# A nanobody against a Campylobacterota DUF493 domain

The target was a DUF493 domain-containing protein from Campylobacterota. All structures and outcomes described here came from computer prediction, and real binding may differ.

Target sequence: METINEKLEKEELSYPRQWGFKIIGRDKEKLAAAVKEVLGHKEHLSSPGNASRTGKFHSHNASCHVESKEERDKLFKAFQDHEDVDMVI

Starting nanobody: QVQLQESGGGLVMTGGSLRLSCAVSGRTLDNSVVAWFRQAPGKEREFVSGMMWIYGTIYSADSVKDRFTISRDKTKNTVYLQMNSLKPEDTAVYYCAAFYFDYDGNGDPELDEEYWGQGTQVTVSS

The two are predicted to dock like this:
């Protein structure tokens, strides 16, 4: 099974580069905290996204410089495994 | 009007298999992630596995990625969850969800709306 990150590697991405993550969850403030927990050790951008029309889900945008595919995938997994993050795109 | 209809739940013994189905109607799935969540008694709803519809890209929680496989049938607008090697801790109501995204001029997805099925019970006995 391929992730979107694996599909993008087949399209010859180069590193180092900026990489963006969109995290989705049920609590706007906890999503912002999740970005600080996962990316707080490095320089990054963090901004609120939007709420779904039902108001039940929120998105939050994060981006940072990554040195390699391995670093990107490690950060992706850290977001996906975070208890307050339902999905990472 | 978007509607999700789940089926395939039931009672199964530890080590058994089930296949859940989720048929989606009312809106194209082109800009969506279709996902399965589950909720066990006394716990919050958790992500299980999802698929970006147009590309077939799959996301799965670590706890199930070796045992559960998500797939689709584009002709039926249907997503499946094949659950193998079931354990008692997999007992939950399983919900299908469709998360729709709008893309901006830079191609960034923006969360638009999500729709849920009513859930299907999966019970795994010893």

Residues are numbered sequentially along each chain, without an antibody numbering scheme.

The starting design laid its CDR3 loop across the target's strands and an adjoining loop. Binder Phe99, Phe101, Pro109 and Leu111 covered a largely nonpolar surface that included target Ile24, Phe57, Met87 and Ile89. Binder Asp112, Glu113 and Glu114 met the polar loop bearing target Ser52, Arg53 and Thr54. CDR2 reached the target's N-terminus, and framework residues added contacts alongside.

## 1. L111N and D112W

Binder Leu111 lay against target Ser52, Phe57 and His58 and made a backbone hydrogen bond with Asn50. Binder Asp112 held target Arg53 through a salt bridge and a backbone-to-backbone hydrogen bond.

Predicted affinity decreased, and the starting design was retained. The variant could not be placed reliably on the target. Losing a nonpolar side chain and a charge pair together may have loosened CDR3.

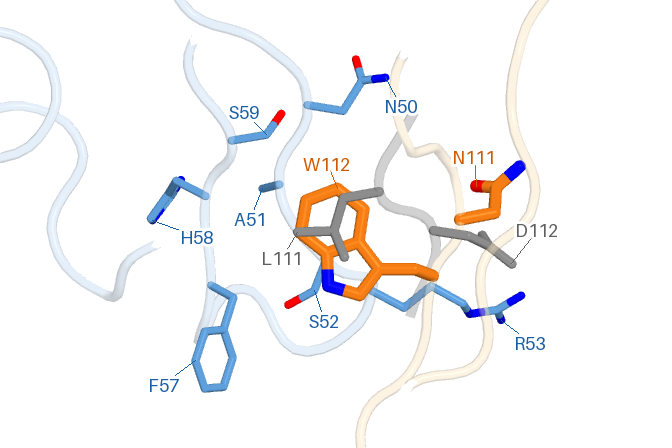
Close-up of L111N and D112W near target Asn50, Arg53 and Phe57, with old side chains gray, new ones orange and target residues blue. In every panel, a dashed line is a polar contact in that particular model; the text goes by what most predictions agree on, which may be fewer bonds.

## 2. P109S and L111D

Binder Pro109 rested on target Lys22 and Ile89, its backbone hydrogen-bonded to the lysine. It was replaced together with Leu111, the neighbor of target Phe57.

This variant was predicted to bind much worse and was dropped. No dependable binding geometry emerged. Serine lacks proline's rigid ring, and aspartate is costly to shield from water, so either could have been responsible.

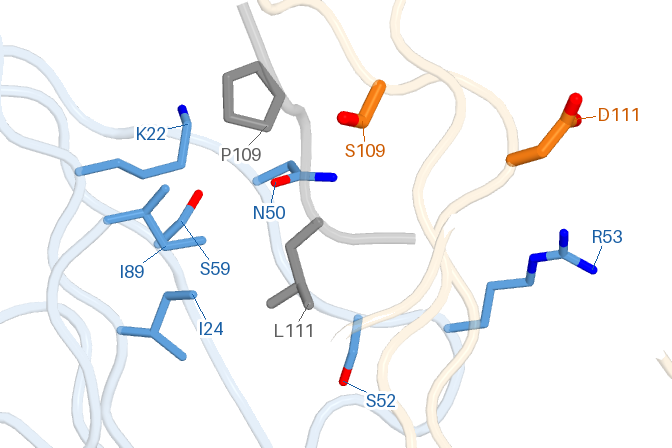
P109S and L111D laid onto the earlier design's pose, near target Lys22, Asn50, Ser52 and Ile89.

## 3. F99I and D112E

Binder Phe99 touched target Phe57 and Met87, while Asp112 paired with target Arg53.

Predicted binding was improved, and both changes were carried forward. Ile99 touched only Phe57, and Glu112 kept the backbone bond to Arg53 without the salt bridge. Elsewhere, binder Phe37 reached target Phe57, Leu111 reached target Ile24, and Tyr59 hydrogen-bonded to the backbone of target Val88. The smaller isoleucine may have let the surfaces settle together, although neither change was tested alone.

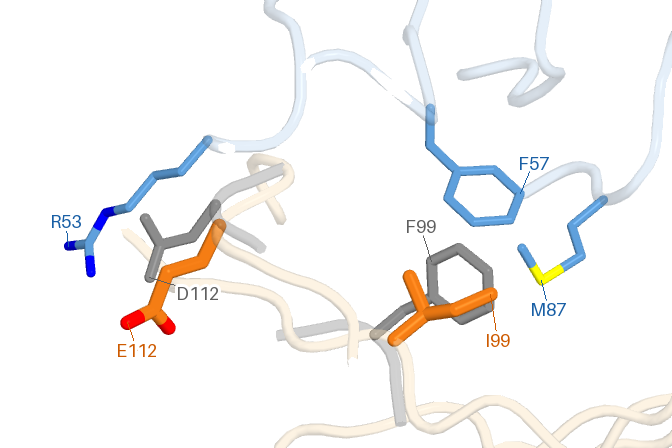
F99I and D112E with target Arg53, Phe57 and Met87.

## 4. D104Y and L111T

Binder Asp104 had no lasting contact with the target. Leu111 now sat among target Ile24, Ala51, Ser52, Phe57, His58 and Ser59.

The modelled interaction got much weaker than in the best design so far, variant 3, which stayed. The placement of the nanobody became uncertain. Threonine, shorter and more polar, probably filled the leucine's niche poorly, though Tyr104 might also have disturbed the loop.

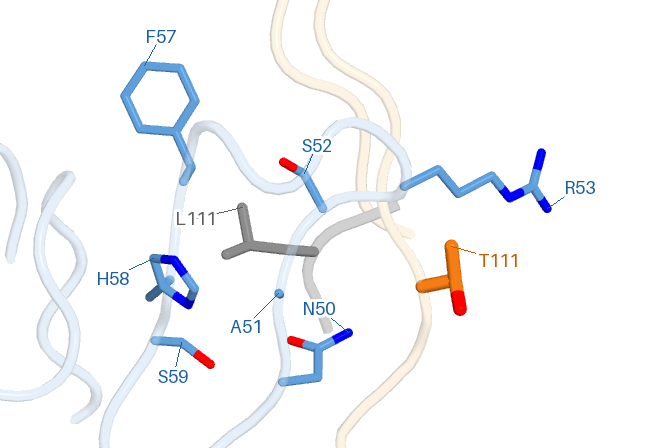
L111T overlaid on the earlier design's pose, beside target Asn50, Ser52, Phe57 and His58.

## 5. Y55E and E114D

Binder Tyr55 no longer touched the target consistently. Glu114 hydrogen-bonded to target Ser52 and Thr54 and lay against Thr54, Lys56 and Phe57.

Predicted affinity increased, making this the best design so far. Glu55 stayed free of the target. Asp114 kept the hydrogen bonds and added one to the Thr54 backbone, while binder Leu111 traded contact with target Ile24 for Asn50. A shorter acid plausibly fitted this loop more closely, but a contribution from Glu55 cannot be excluded.

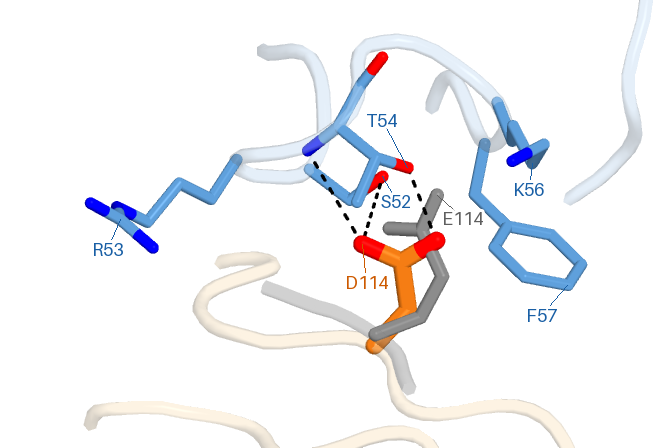
E114D with target Ser52, Thr54, Lys56 and Phe57.

## 6. P109L and D114S

Binder Pro109 contacted target Lys22 and Ile89, and Asp114 bonded to target Ser52 and Thr54.

The pair was predicted to be harmful, so variant 5 stood. Leu109 only grazed Lys22. Ser114 kept Ser52 and Phe57 but let go of Thr54, and binder Trp116 lost target Lys56. New hydrogen bonds from binder Glu113 to the backbone of target Arg53 and Thr54 apparently could not compensate.

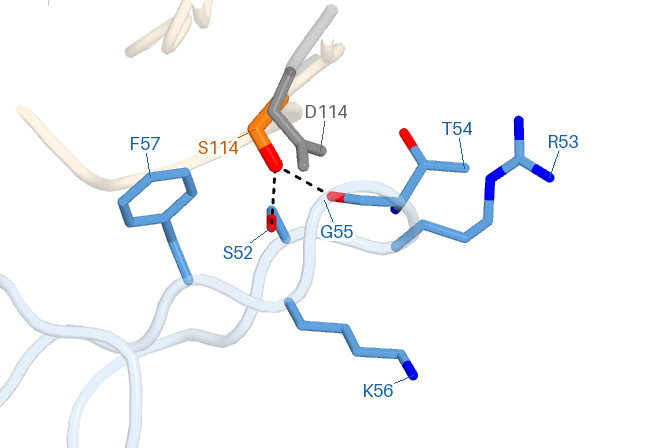
D114S beside the target segment from Ser52 to Phe57.

## 7. L111N and E113R

Binder Leu111 filled the niche beside target Phe57, and Glu113 formed a salt bridge with target Arg53.

Predicted binding was greatly reduced, and neither change was kept. The model found no trustworthy arrangement. Asn111 had also appeared in variant 1, and this time a positive charge facing Arg53 may have added repulsion.

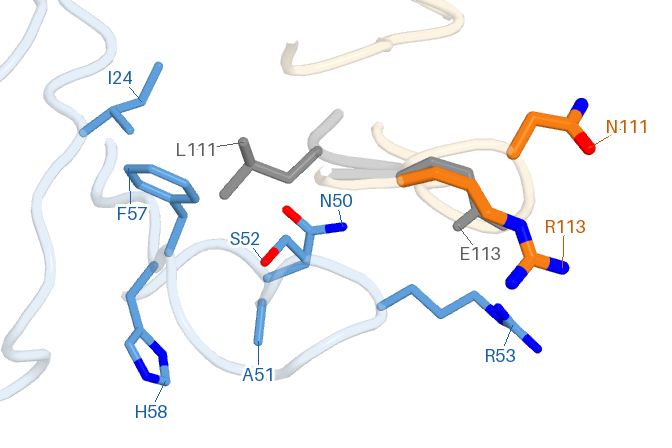
L111N and E113R laid onto the earlier design's pose, near target Asn50, Arg53 and Phe57.

## 8. Y59I and L111F

Binder Tyr59 lay against target Gln80, Met87 and Val88 and hydrogen-bonded to the Val88 backbone. Leu111, beside target Phe57, was exchanged for an aromatic residue.

Predicted affinity decreased sharply, leaving variant 5 in place. The complex had no well-defined geometry. Isoleucine cannot supply tyrosine's hydroxyl, and phenylalanine, although nonpolar, may have been the wrong shape for the leucine's niche.

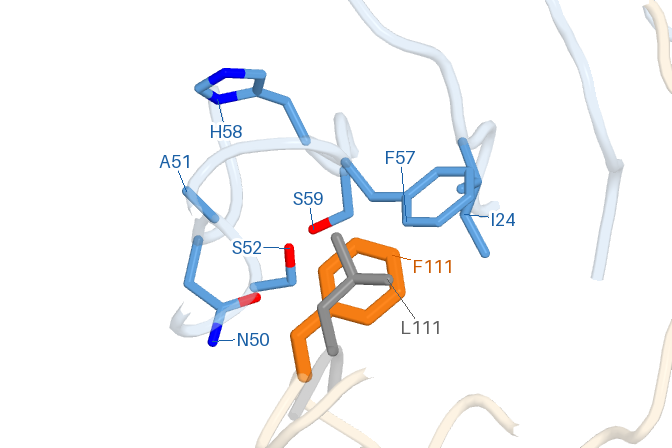
L111F among target Ile24, Asn50, Ser52, Phe57 and His58.

## 9. F101D and E110D

Binder Phe101 covered target Ile24 and Ile89, while Glu110 leaned on target Asn50.

The variant was predicted to bind far worse and was set aside. Its position on the target was unresolved. A carboxylate facing isoleucines seems a likelier cause than the shortening of an acid at position 110.

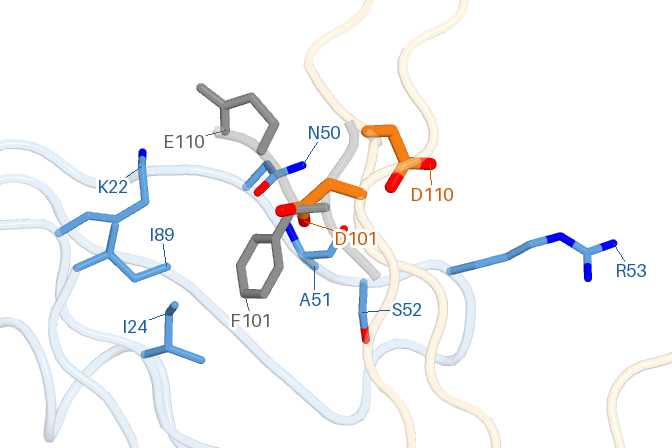
F101D and E110D overlaid on the earlier design's pose, near target Ile24, Asn50 and Ile89.

## 10. L111W and D114N

Binder Leu111 and Asp114 both touched target Phe57, and the aspartate also bonded to target Ser52 and Thr54.

With these changes the modelled interaction got much weaker, and both were discarded. No convincing complex formed. Tryptophan may have overfilled the niche, while asparagine removed a charge that probably strengthened the hydrogen bonds.

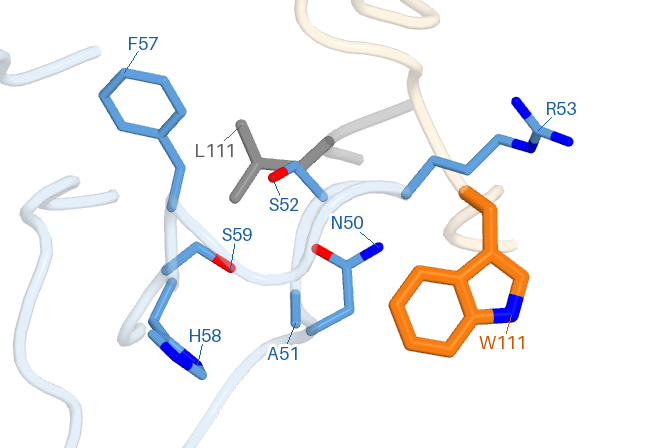
L111W laid onto the earlier design's pose, among target Asn50, Ser52, Phe57 and His58.

## 11. W53G and E112L

Binder Trp53 made no steady contact with the target. Glu112 met target Arg53 through a backbone-to-backbone hydrogen bond.

Predicted binding was strongly reduced, so variant 5 remained. Gly53 made no contact either, and Leu112 kept the backbone bond, while binder Asp114 lost its bond to the backbone of target Thr54. These small differences do not explain so large an effect. The tryptophan may have supported the binder's own loops, or an acid near Arg53 may have helped at a distance.

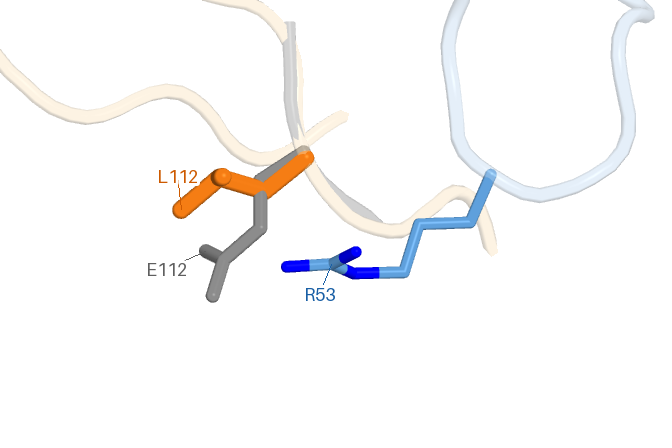
E112L beside target Arg53.

## 12. Y59V and D114W

Binder Tyr59 hydrogen-bonded to the backbone of target Val88, and Asp114 to target Ser52 and Thr54.

These changes were predicted to be very harmful and were not adopted. The nanobody could not be positioned with confidence. Neither replacement could accept side-chain hydrogen bonds as its predecessor could, and tryptophan probably crowded the target loop.

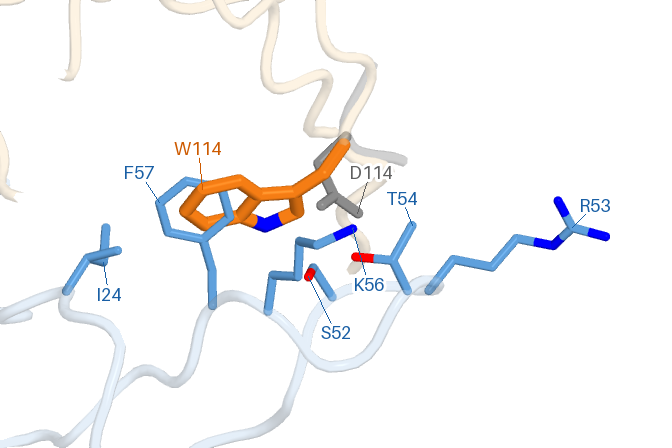
D114W overlaid on the earlier design's pose, near target Ser52, Thr54 and Phe57.

## 13. D108W and P109D

Binder Asp108 formed a salt bridge with target Lys22, which Pro109 also touched, along with Ile89.

Predicted affinity fell steeply, and variant 5 was retained. The docking was too uncertain to reveal contacts. Moving the acid one position along apparently did not substitute for the original pairing, and it may have put charge against Ile89.

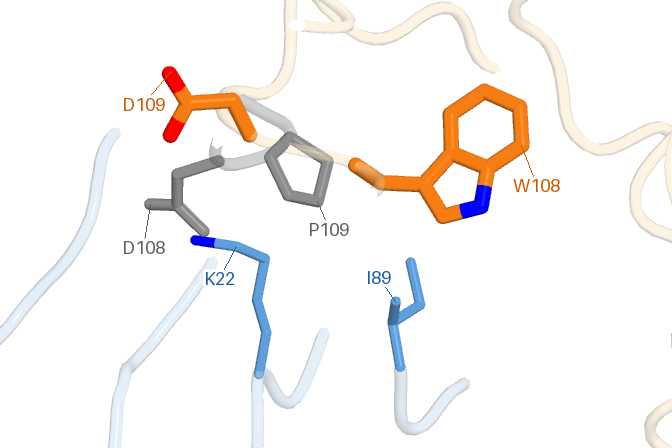
D108W and P109D with target Lys22 and Ile89.

## 14. D108G and P109S

The same binder pair, Asp108 and Pro109, which together held target Lys22, received small residues.

Again the variant was predicted to bind much worse and was dropped. Gly108 had no stable contact, Ser109 merely brushed Lys22, and binder Asp114 lost its bond to the backbone of target Thr54. Beyond removing the salt bridge, the changes probably made CDR3 more flexible.

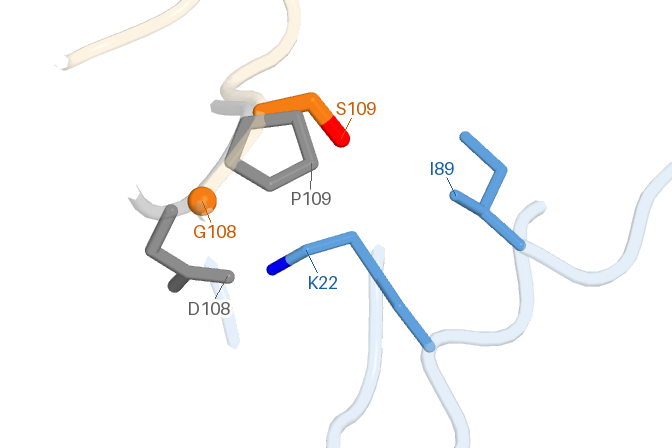
D108G and P109S with target Lys22 and Ile89.

## 15. P109M and E112D

Binder Pro109 rested on target Lys22 and Ile89. Glu112, backbone-bonded to target Arg53, reverted to its starting identity.

Predicted binding was reduced, and variant 5 stayed ahead. Met109 preserved the backbone bond to Lys22 but lost proline's close nonpolar contacts. Asp112 regained the salt bridge with Arg53, which suggests that this charge pair was worth less than the proline's fit.

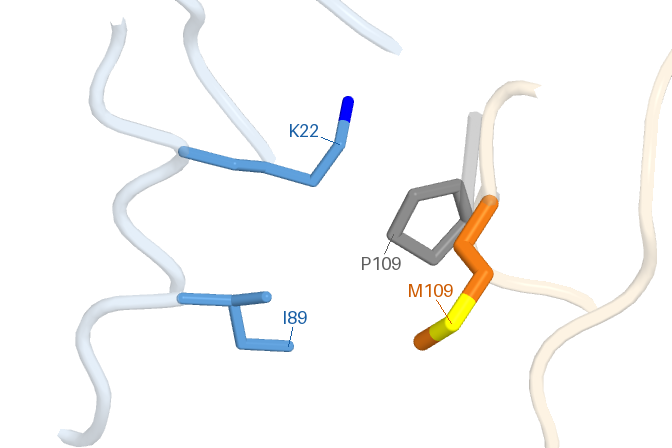
P109M beside target Lys22 and Ile89.

## 16. V33F and I99F

Binder Val33 touched target Met87, and Ile99 touched target Phe57.

The modelled interaction became far weaker, so neither change was carried forward. No reliable placement was found. Phe99 had been accommodated in the starting design, so the likelier problem was Phe33, or crowding between the two rings.

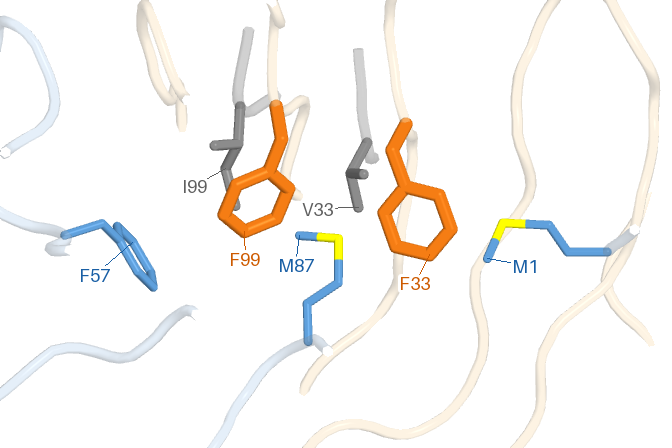
V33F and I99F with target Met1, Phe57 and Met87.

## 17. E110Q and E113D

Binder Glu110 leaned on target Asn50, and Glu113 lay against target Arg53 in a salt bridge.

This variant was predicted to bind better than variant 5, and both changes were kept. Gln110 made only glancing contact with target Lys22 and Asn50, while Asp113 preserved the interactions with Arg53. The contacts do not account for the gain. Removing a charge from the acid-rich CDR3 may have eased repulsion within it.

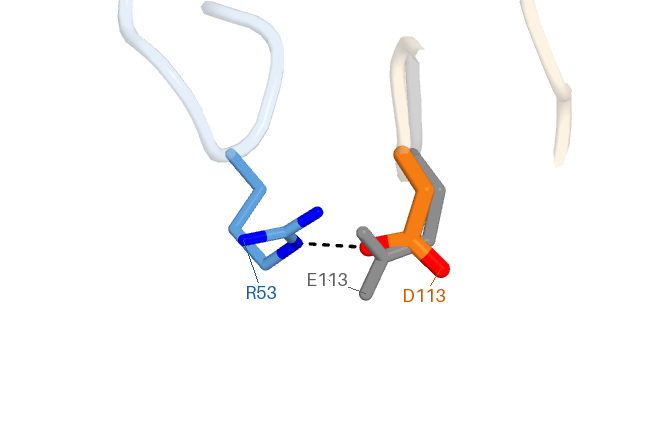
E113D beside target Arg53.

## What this target wants from a binder

Variant 17 was the best design overall, carrying Y55E, F99I, E110Q, D112E, E113D and E114D. It was predicted to bind far better than the start, with moderate confidence in the modelled interface.

Final nanobody: QVQLQESGGGLVMTGGSLRLSCAVSGRTLDNSVVAWFRQAPGKEREFVSGMMWIEGTIYSADSVKDRFTISRDKTKNTVYLQMNSLKPEDTAVYYCAAIYFDYDGNGDPQLEDDYWGQGTQVTVSS

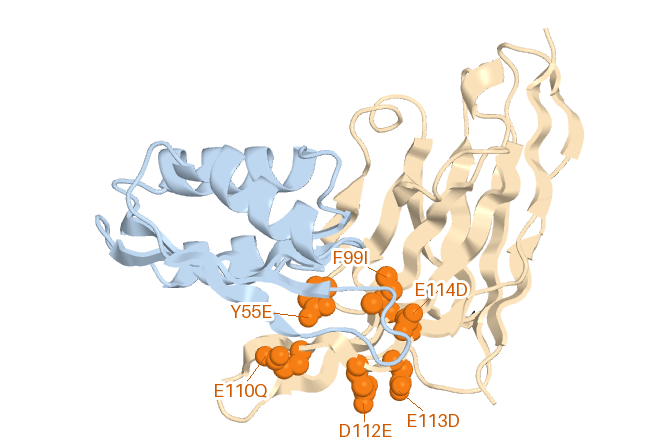
The whole final complex, with the target pale blue, the binder pale orange and side chains that differ from the start as orange spheres.

Because changes always came in pairs, preferences at individual positions remain inferences. The predictions favor a closely fitted nonpolar center: binder Leu111 beside target Phe57 and His58, Phe101 over target Ile24 and Ile89, and rigid Pro109 against target Lys22 and Ile89. Every variant replacing Leu111 or Pro109 was predicted to bind worse. Modest side chains, Ile99 and Val33, appear to suit target Phe57 and Met87.

Around that center, the predictions favor well-placed polar groups: binder Asp108 for target Lys22, an acid at 113 for target Arg53, Asp114 for target Ser52 and Thr54, and Tyr59 for the backbone of target Val88. Binder position 112 contributes a backbone bond and need not form a salt bridge, while 110 can be neutral.

The predictions argue against polar or aromatic replacements for Leu111, charge over the target's isoleucines, a positive residue facing Arg53 and extra bulk at binder positions 33 or 114. They also counsel caution in stripping large residues such as binder Trp53, even when these do not touch the target.